Nanobody design against a cereblon homolog

The target was a cereblon homolog from Apocrita, possibly a single domain of the protein: MWQTVVCCLLNYSPMGSKHLFDTTTSYILCRRCGADLADTKHIINHLSPEANIAINQTIFEQKDVAVQVFSNSLGIKFYSISFSNTKCTAINNWQQNFTWYPGYAWKPCICKQCGVHHGWVFEPIESIDFNPNQPSKKGFFVLKLAFLLNKKFADSLIVVPKSYMN

The starting binder was a nanobody (VHH) of 122 residues: QVQLVETGGGLVQAGGSLRLSCAASGNVSSIYLMGWYRQAPGKQRELVAAITILRTANYADSVQGRFTISRDNAKNAVYLQMNSLTPEDTAVYFCNAFDLGESPSSPYEQYWGQGTQVTVSS

Folding the sequences together gives this model.
């Protein structure tokens, strides 16, 4: 069971509604507000020396995903996966201090819609001056699992309520 | 340590308006989310409105269309314009903010103001 990071200002159901005629998609949604966040095809395994452990899991219908476990300074653990590309919106200036990836600067990133802190963006230090606001193609994202929702799972819940008409 | 200082509460007649202000002071890193909660006597505290550092705003259903939240990122300040007030809006209003730490491993810090009383007379 992963750590729930408290972002208490917004008490939103993370679930959205979709019509049953939608075909299978590979989207990951913001669990707080249902906004589109990432495509599962962009999941990557980019291990950090700062992670406590990496656990090989099948998640979001992808095999061999490295789930990295990090701890904060209070000892609270959280689970993350990495992406080459997401809609997680970077904020603040690039920071080099305390990076999880030597040679990379980092920014926090949030859901553009509801503001929940999803995780971090990492960018090679040599390219941050040329990419002051957005990561380049050489950058990547590390997102907390606790605020991610599989769109396929959300769609299956919608189907179940429609069977009420028996 | 961050302190939130609220101003702008008071007594107003139904149909009137008030503007609440809150500014963060102290050793501030990055306040990525600010907002207002309220608590009426005998009730649980409830979210009124929140605004991200990107200025995306969210409102409780009970205040949508009557209240407007805004922020000044340079001042780390948040504002709540309250129009068309009714007696049901009578409560203590609390400023709330979330600050990010200096590293990815740092805990996220939540701060609360002391609260400011809003009283709407019928």

Residues are numbered sequentially along each chain, not by an antibody scheme. All structures and binding effects here were predicted by a model, and experiments might show otherwise.

The site combined strand residues of the target, including Trp106, Pro108, Ile110, Trp120 and Lys144, with loops carrying Ser73, Leu74, Ile91, Asn92, Phe98, Trp100 and the stretch from Lys112 to His117. In the starting design, CDR1 lay against the target's Asn92, Ile110 and His117, and CDR2 covered Thr89, Ile91 and the Lys112 loop. CDR3 reached the target's tryptophans, Ser73, Leu74 and His117. Each step mutated the current lead, initially the starting design, and was compared with it.

Step 1. Ser30Ile and Tyr32Asn in CDR1, with Phe98Glu in CDR3, were predicted to strengthen binding greatly. Ser30 had hydrogen-bonded to the target's Asn92, whereas Ile30 packed against Asn92, Trp106 and Pro108. Tyr32 had rested on the target's Ile110 and His117; the smaller Asn32 stayed on Ile110 and added a hydrogen bond to the Gly115 backbone. Binder position 98 had no lasting target contact in either form. The pose shifted, and the binder's Thr52 came away from the target's Gly115. More nonpolar contact at 30 and a backbone bond at 32 plausibly helped, though this step could not divide the credit. All three mutations were carried forward.

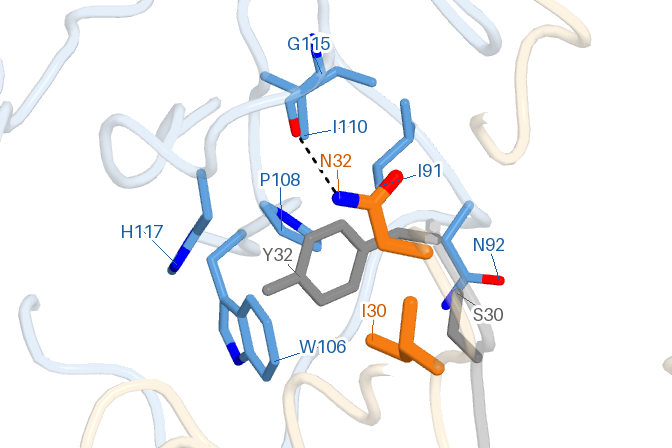
Tyr32Asn and Ser30Ile near the target's Asn92, Trp106, Pro108, Ile110 and Gly115, with old side chains in gray, new ones in orange and target residues in blue. Only one of the repeated predictions is pictured each time, with dashes for its possible hydrogen bonds; only those that persist from model to model count as bonds in the text.

Step 2. Leu33Asn in CDR1 and Pro107Ala in CDR3 made the design more likely to bind, by the model. Position 33 went from grazing the target's Arg32 to grazing Gly115. Pro107 had packed on the target's Leu74; Ala107 kept that contact, added Asn72 and formed a backbone hydrogen bond to Ser73. Unlike proline, alanine has a backbone NH and leaves the chain freer to adjust, which may have allowed this bond. The binder's Leu54 also regained contact with the target's Lys112. The pair, whose separate effects were unknown, joined the current lead.

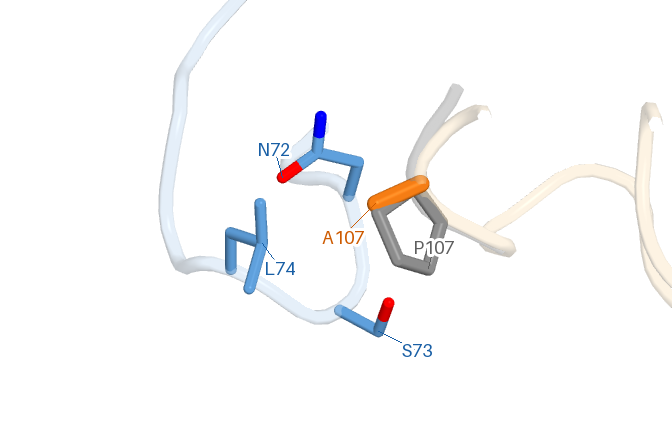
Pro107Ala beside the target's Asn72, Ser73 and Leu74.

Step 3. Asn32Val in CDR1 was computed to be highly unfavorable. Valine packed on the target's Ile110, but its side chain could not replace asparagine's hydrogen bond to the Gly115 backbone. CDR2 and the neighboring Asn58 picked up contacts with the target's Cys114 and Gln113, while the binder's Ile30 left target Pro108 and Ser105 lost its bond to target Trp100. The small polar amide therefore seemed to help seat the wider interface. Asn32 was retained.

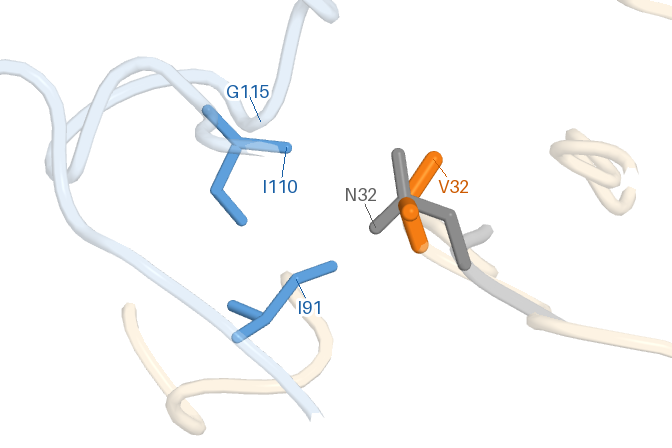
Asn32Val with the target's Ile91, Ile110 and Gly115.

Step 4. Three CDR3 mutations, Leu100Val, Ser106Gly and Tyr108Arg, were predicted to weaken binding severely. The model could not place the variant with confidence, so only the earlier contacts offered clues. Leu100 had packed on the target's Pro108 and His117, Ser106 had brushed Asn72 and Ser73, and Tyr108 had hydrogen-bonded to His117 and Lys144. Arginine would bring a positive charge toward that lysine, valine would have less reach, and glycine could loosen the loop. Any of these might have contributed, and none was kept.

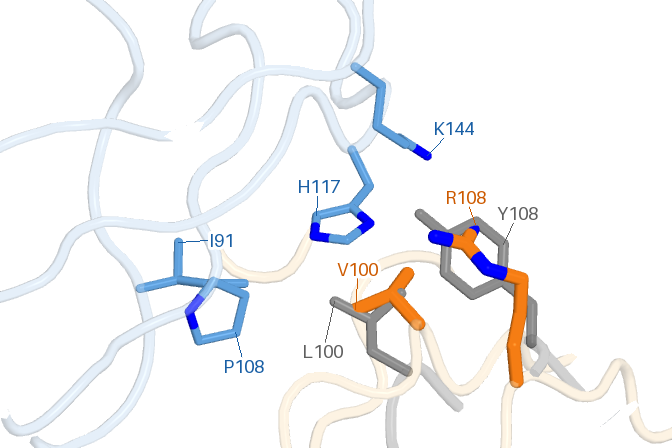
Tyr108Arg and Leu100Val, laid onto the earlier design's pose, near the target's Pro108, His117 and Lys144.

Step 5. With Tyr108Asp in CDR3, the design was far more likely to bind, by the model. Aspartate preserved the tyrosine's packing and hydrogen bonding with the target's His117, and turned the hydrogen bond with Lys144 into a salt bridge. Because this was the only mutation, the gain belonged to position 108. The likely reason was a negative charge next to the lysine, a reading also consistent with the arginine variant of step 4. This design became the current lead.

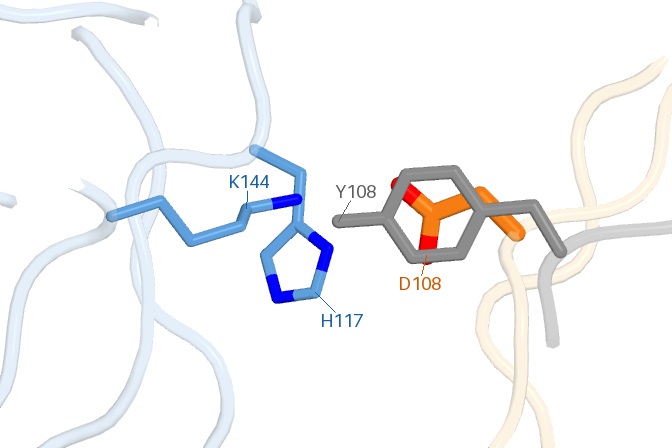
Tyr108Asp with the target's His117 and Lys144.

Step 6. The pairing of Leu54Tyr in CDR2 with Ser103Tyr in CDR3 was computed to be strongly unfavorable. Like the leucine, Tyr54 lay on the target's Thr89, Ile91 and Ile110, but it gave up Lys112 and hydrogen-bonded to the Ala90 backbone. Tyr103 packed on the target's Phe98, as serine had. Elsewhere, the binder's Thr52 gained target Cys114 and Asn32 lost Ile110. The added bulk may have disturbed the fit, but the contacts did not show which tyrosine was responsible. Both were dropped.

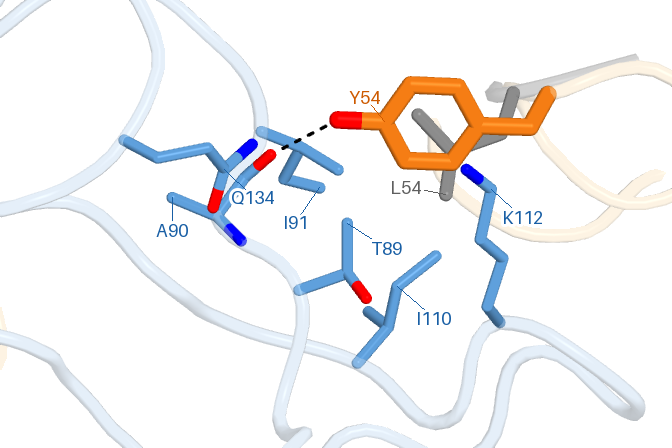
Leu54Tyr among the target's Thr89, Ala90, Ile91, Ile110 and Lys112.

Step 7. Leu100Asn, Pro104Leu and Asp108Trp, all in CDR3, left the design much less likely to bind, by the model. No reliable pose emerged. The mutations put a polar group where leucine had covered the target's Pro108 and His117, and removed the charge that paired with Lys144. They also replaced the proline nestled among the target's Phe98, Trp100, Trp106 and Trp120. With so much altered, no single cause could be identified, and the current lead stood.

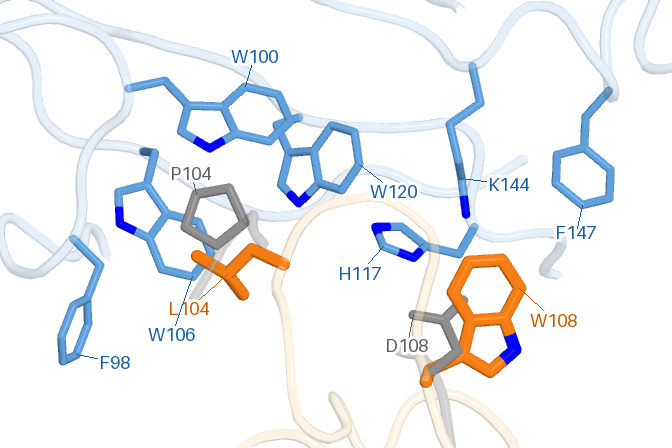
Pro104Leu and Asp108Trp, laid onto the earlier design's pose, with the target's Phe98, Trp100, Trp106, Trp120, His117 and Lys144.

Step 8. Pro104Asn alone, in CDR3, was predicted to weaken binding sharply. Asparagine still touched the target's Trp100 and Trp106, reached Phe122 and hydrogen-bonded to the Trp100 backbone, but it lost the proline's contacts with Phe98 and Trp120. Proline's compact, nonpolar ring sits well against aromatic faces and stiffens a loop. The new hydrogen bond apparently could not make up for those properties, and Pro104 stayed.

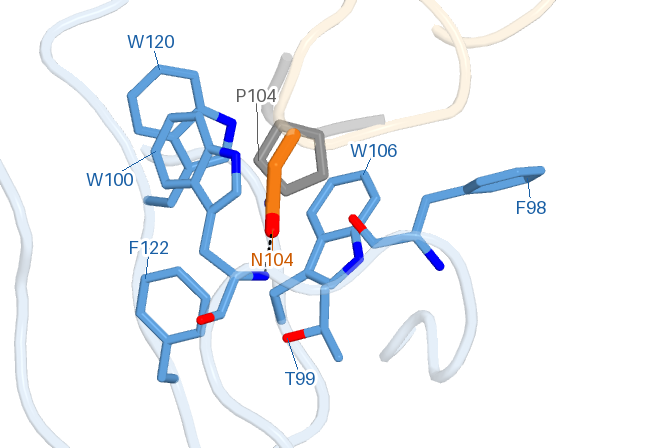
Pro104Asn among the target's Phe98, Trp100, Trp106, Trp120 and Phe122.

Step 9. Leu54Val in CDR2 was computed to be roughly neutral. Leucine had packed across the target's Thr89, Ile91, Ile110 and Lys112, while the shorter valine only skimmed Ile91 and Ile110. That packing therefore seemed to contribute less than its extent suggested. With nothing gained, the current lead kept Leu54.

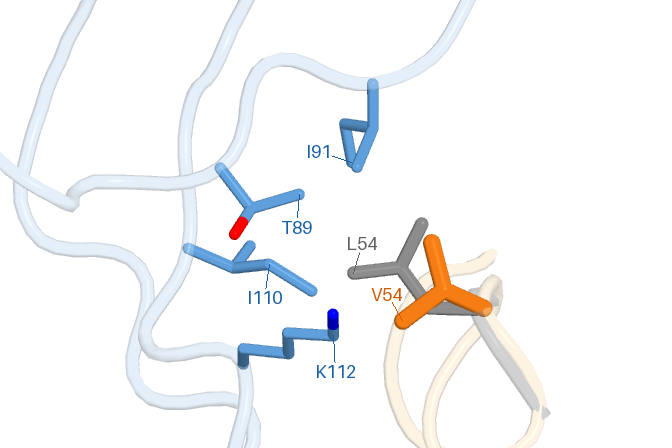
Leu54Val near the target's Thr89, Ile91, Ile110 and Lys112.

Step 10. Asn32Arg in CDR1 and Ile53Leu in CDR2 were together computed to be very unfavorable. The binder's new arginine kept the Gly115 backbone bond and Ile110 contact and extended to Val116 and His117, but it came close to the like charge of the target's own Arg32. Leu53 packed on the target's Ile91, as isoleucine had. The binder's Asn33, by now bonded to the Gly115 backbone, switched to that of Cys114, and Ile30 left target Pro108. Repulsion and bulk at position 32 were plausible causes, although Leu53 could not be excluded. Neither mutation was adopted.

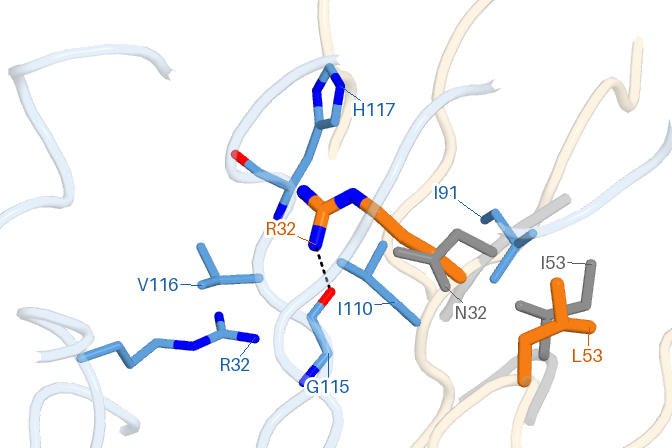
Asn32Arg and Ile53Leu with the target's Arg32, Ile91, Ile110, Gly115 and His117.

Step 11. Asn33Ser in CDR1, with Ser103Asn and Ser105Gly in CDR3, left predicted binding about unchanged. Ser33 lost the bond to the target's Gly115 backbone, and Asn103 kept the contact with Phe98. Ser105 had bonded backbone to backbone with the target's Ser73 and also to Trp100, whereas glycine made only glancing contacts there. These hydrogen bonds appeared dispensable, unless opposing effects had cancelled. The current lead was unchanged.

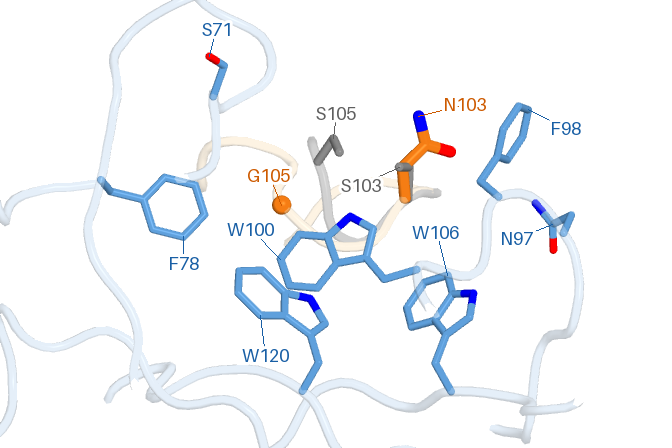
Ser105Gly and Ser103Asn near the target's Ser71, Phe98, Trp100 and Trp120.

Step 12. A large weakening of binding was predicted for Asn32Tyr in CDR1 combined with Glu109Gln in CDR3. The restored tyrosine packed on the target's Ile110 and His117 without bonding to Gly115, and the binder's Ile30 again lost target Pro108. Glu109 had only brushed the target's Leu74, and glutamine made no steady contact. Position 32 was thus the likelier cause, in line with steps 1 and 3. The variant was set aside.

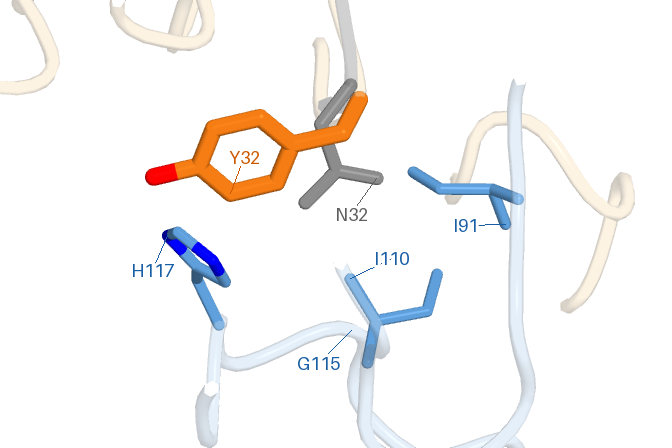
Asn32Tyr with the target's Ile110, Gly115 and His117.

Step 13. Glu109Val in CDR3 made the design neither more nor less likely to bind, by the model. The faint contact with the target's Leu74 disappeared, and nothing replaced it. The charge at 109 seemed to matter little, which pointed further toward the tyrosine as the cause in step 12. Glu109 remained.

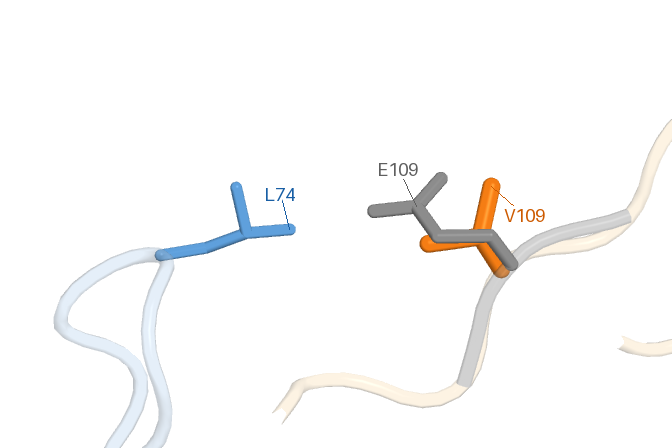
Glu109Val near the target's Leu74.

Step 14. Ile30Asn in CDR1 plus Leu100Ile in CDR3 was computed to be unfavorable. Ile30 had packed on the target's Asn92 and Pro108, but asparagine only grazed Asn92, and the binder's Asn32 slipped off target Ile110. Ile100 retained leucine's contacts with the target's Pro108 and His117. Lost nonpolar packing at 30 was the more evident explanation, though the two mutations were not separated. Neither was carried forward.

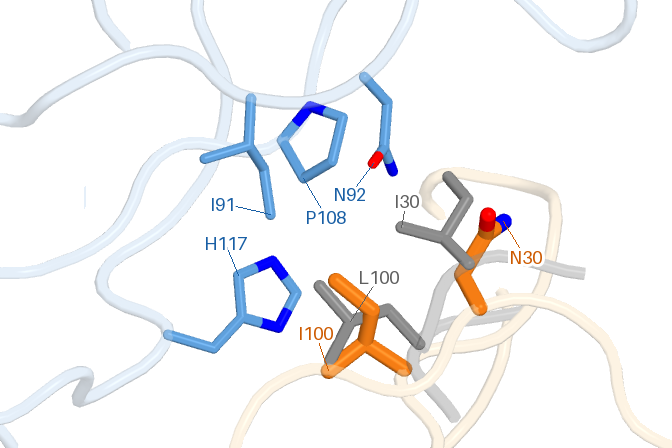
Leu100Ile and Ile30Asn with the target's Ile91, Asn92, Pro108 and His117.

Step 15. Leu54Ile and Thr56Ile in CDR2, with Pro104Gly in CDR3, were predicted to weaken binding greatly. Ile54 packed only on the target's Ile110. Ile56 stayed against Gln113 but, lacking a hydroxyl, lost the bond to the Lys112 backbone. Gly104 had no side chain to fill the aromatic pocket. The pose shifted, and the binder's Asn32, Asn33 and Ser103 lost contacts with the target's Ile110, Gly115 and Phe98, respectively. Given steps 8 and 9, removing the proline was a likely contributor, while the share of Thr56Ile was unknown. The variant was not kept.

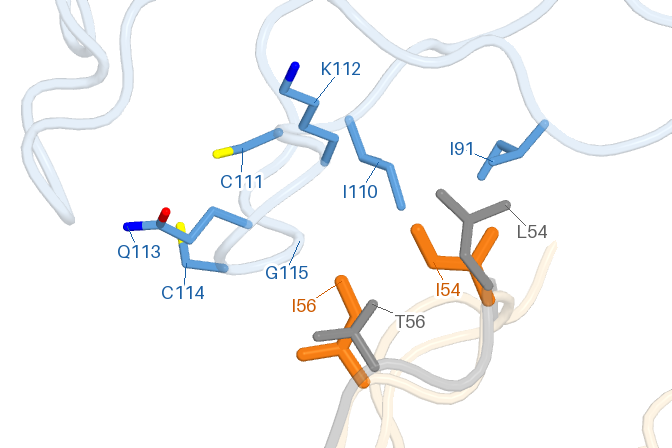
Leu54Ile and Thr56Ile along the target's Ile110, Lys112 and Gln113.

The best design was the one from step 5, carrying Ser30Ile, Tyr32Asn, Leu33Asn, Phe98Glu, Pro107Ala and Tyr108Asp. It had a confidently modelled interface and was far more likely to bind than the start, by the model.

Its sequence was: QVQLVETGGGLVQAGGSLRLSCAASGNVSIINNMGWYRQAPGKQRELVAAITILRTANYADSVQGRFTISRDNAKNAVYLQMNSLTPEDTAVYFCNAEDLGESPSSADEQYWGQGTQVTVSS

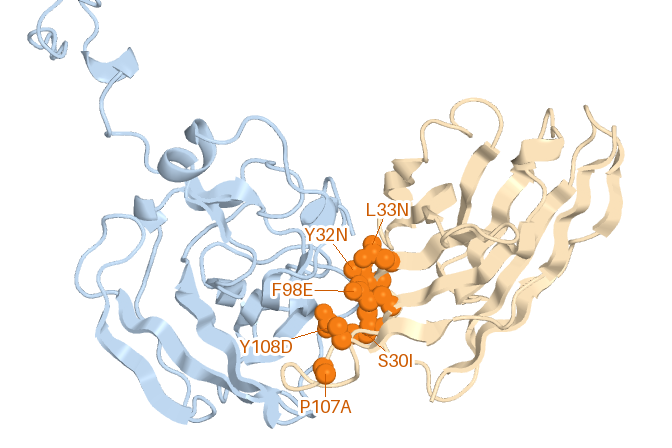
The whole final complex, with the target in pale blue, the binder in pale orange and side chains that differ from the start as orange spheres.

The predictions most clearly favored three binder residues, each tested by a single mutation: proline at 104 in the pocket of the target's Phe98, Trp100, Trp106 and Trp120; aspartate at 108 against His117 and Lys144; and asparagine at 32, small and polar, bonded to the Gly115 backbone. On evidence from combined mutations, they also favored nonpolar side chains at binder positions 30 and 100 over the target's Pro108, alanine at 107 beside Ser73, and threonine at 56 by the Lys112 backbone. Binder positions 33, 54, 103, 105 and 109 tolerated the modest changes of steps 9, 11 and 13. The predictions argued against replacing Pro104, putting a nonpolar or bulky residue at 32, and adding tyrosines at 54 and 103 together. Less directly, they also disfavored positive charge near the target's Arg32 or Lys144.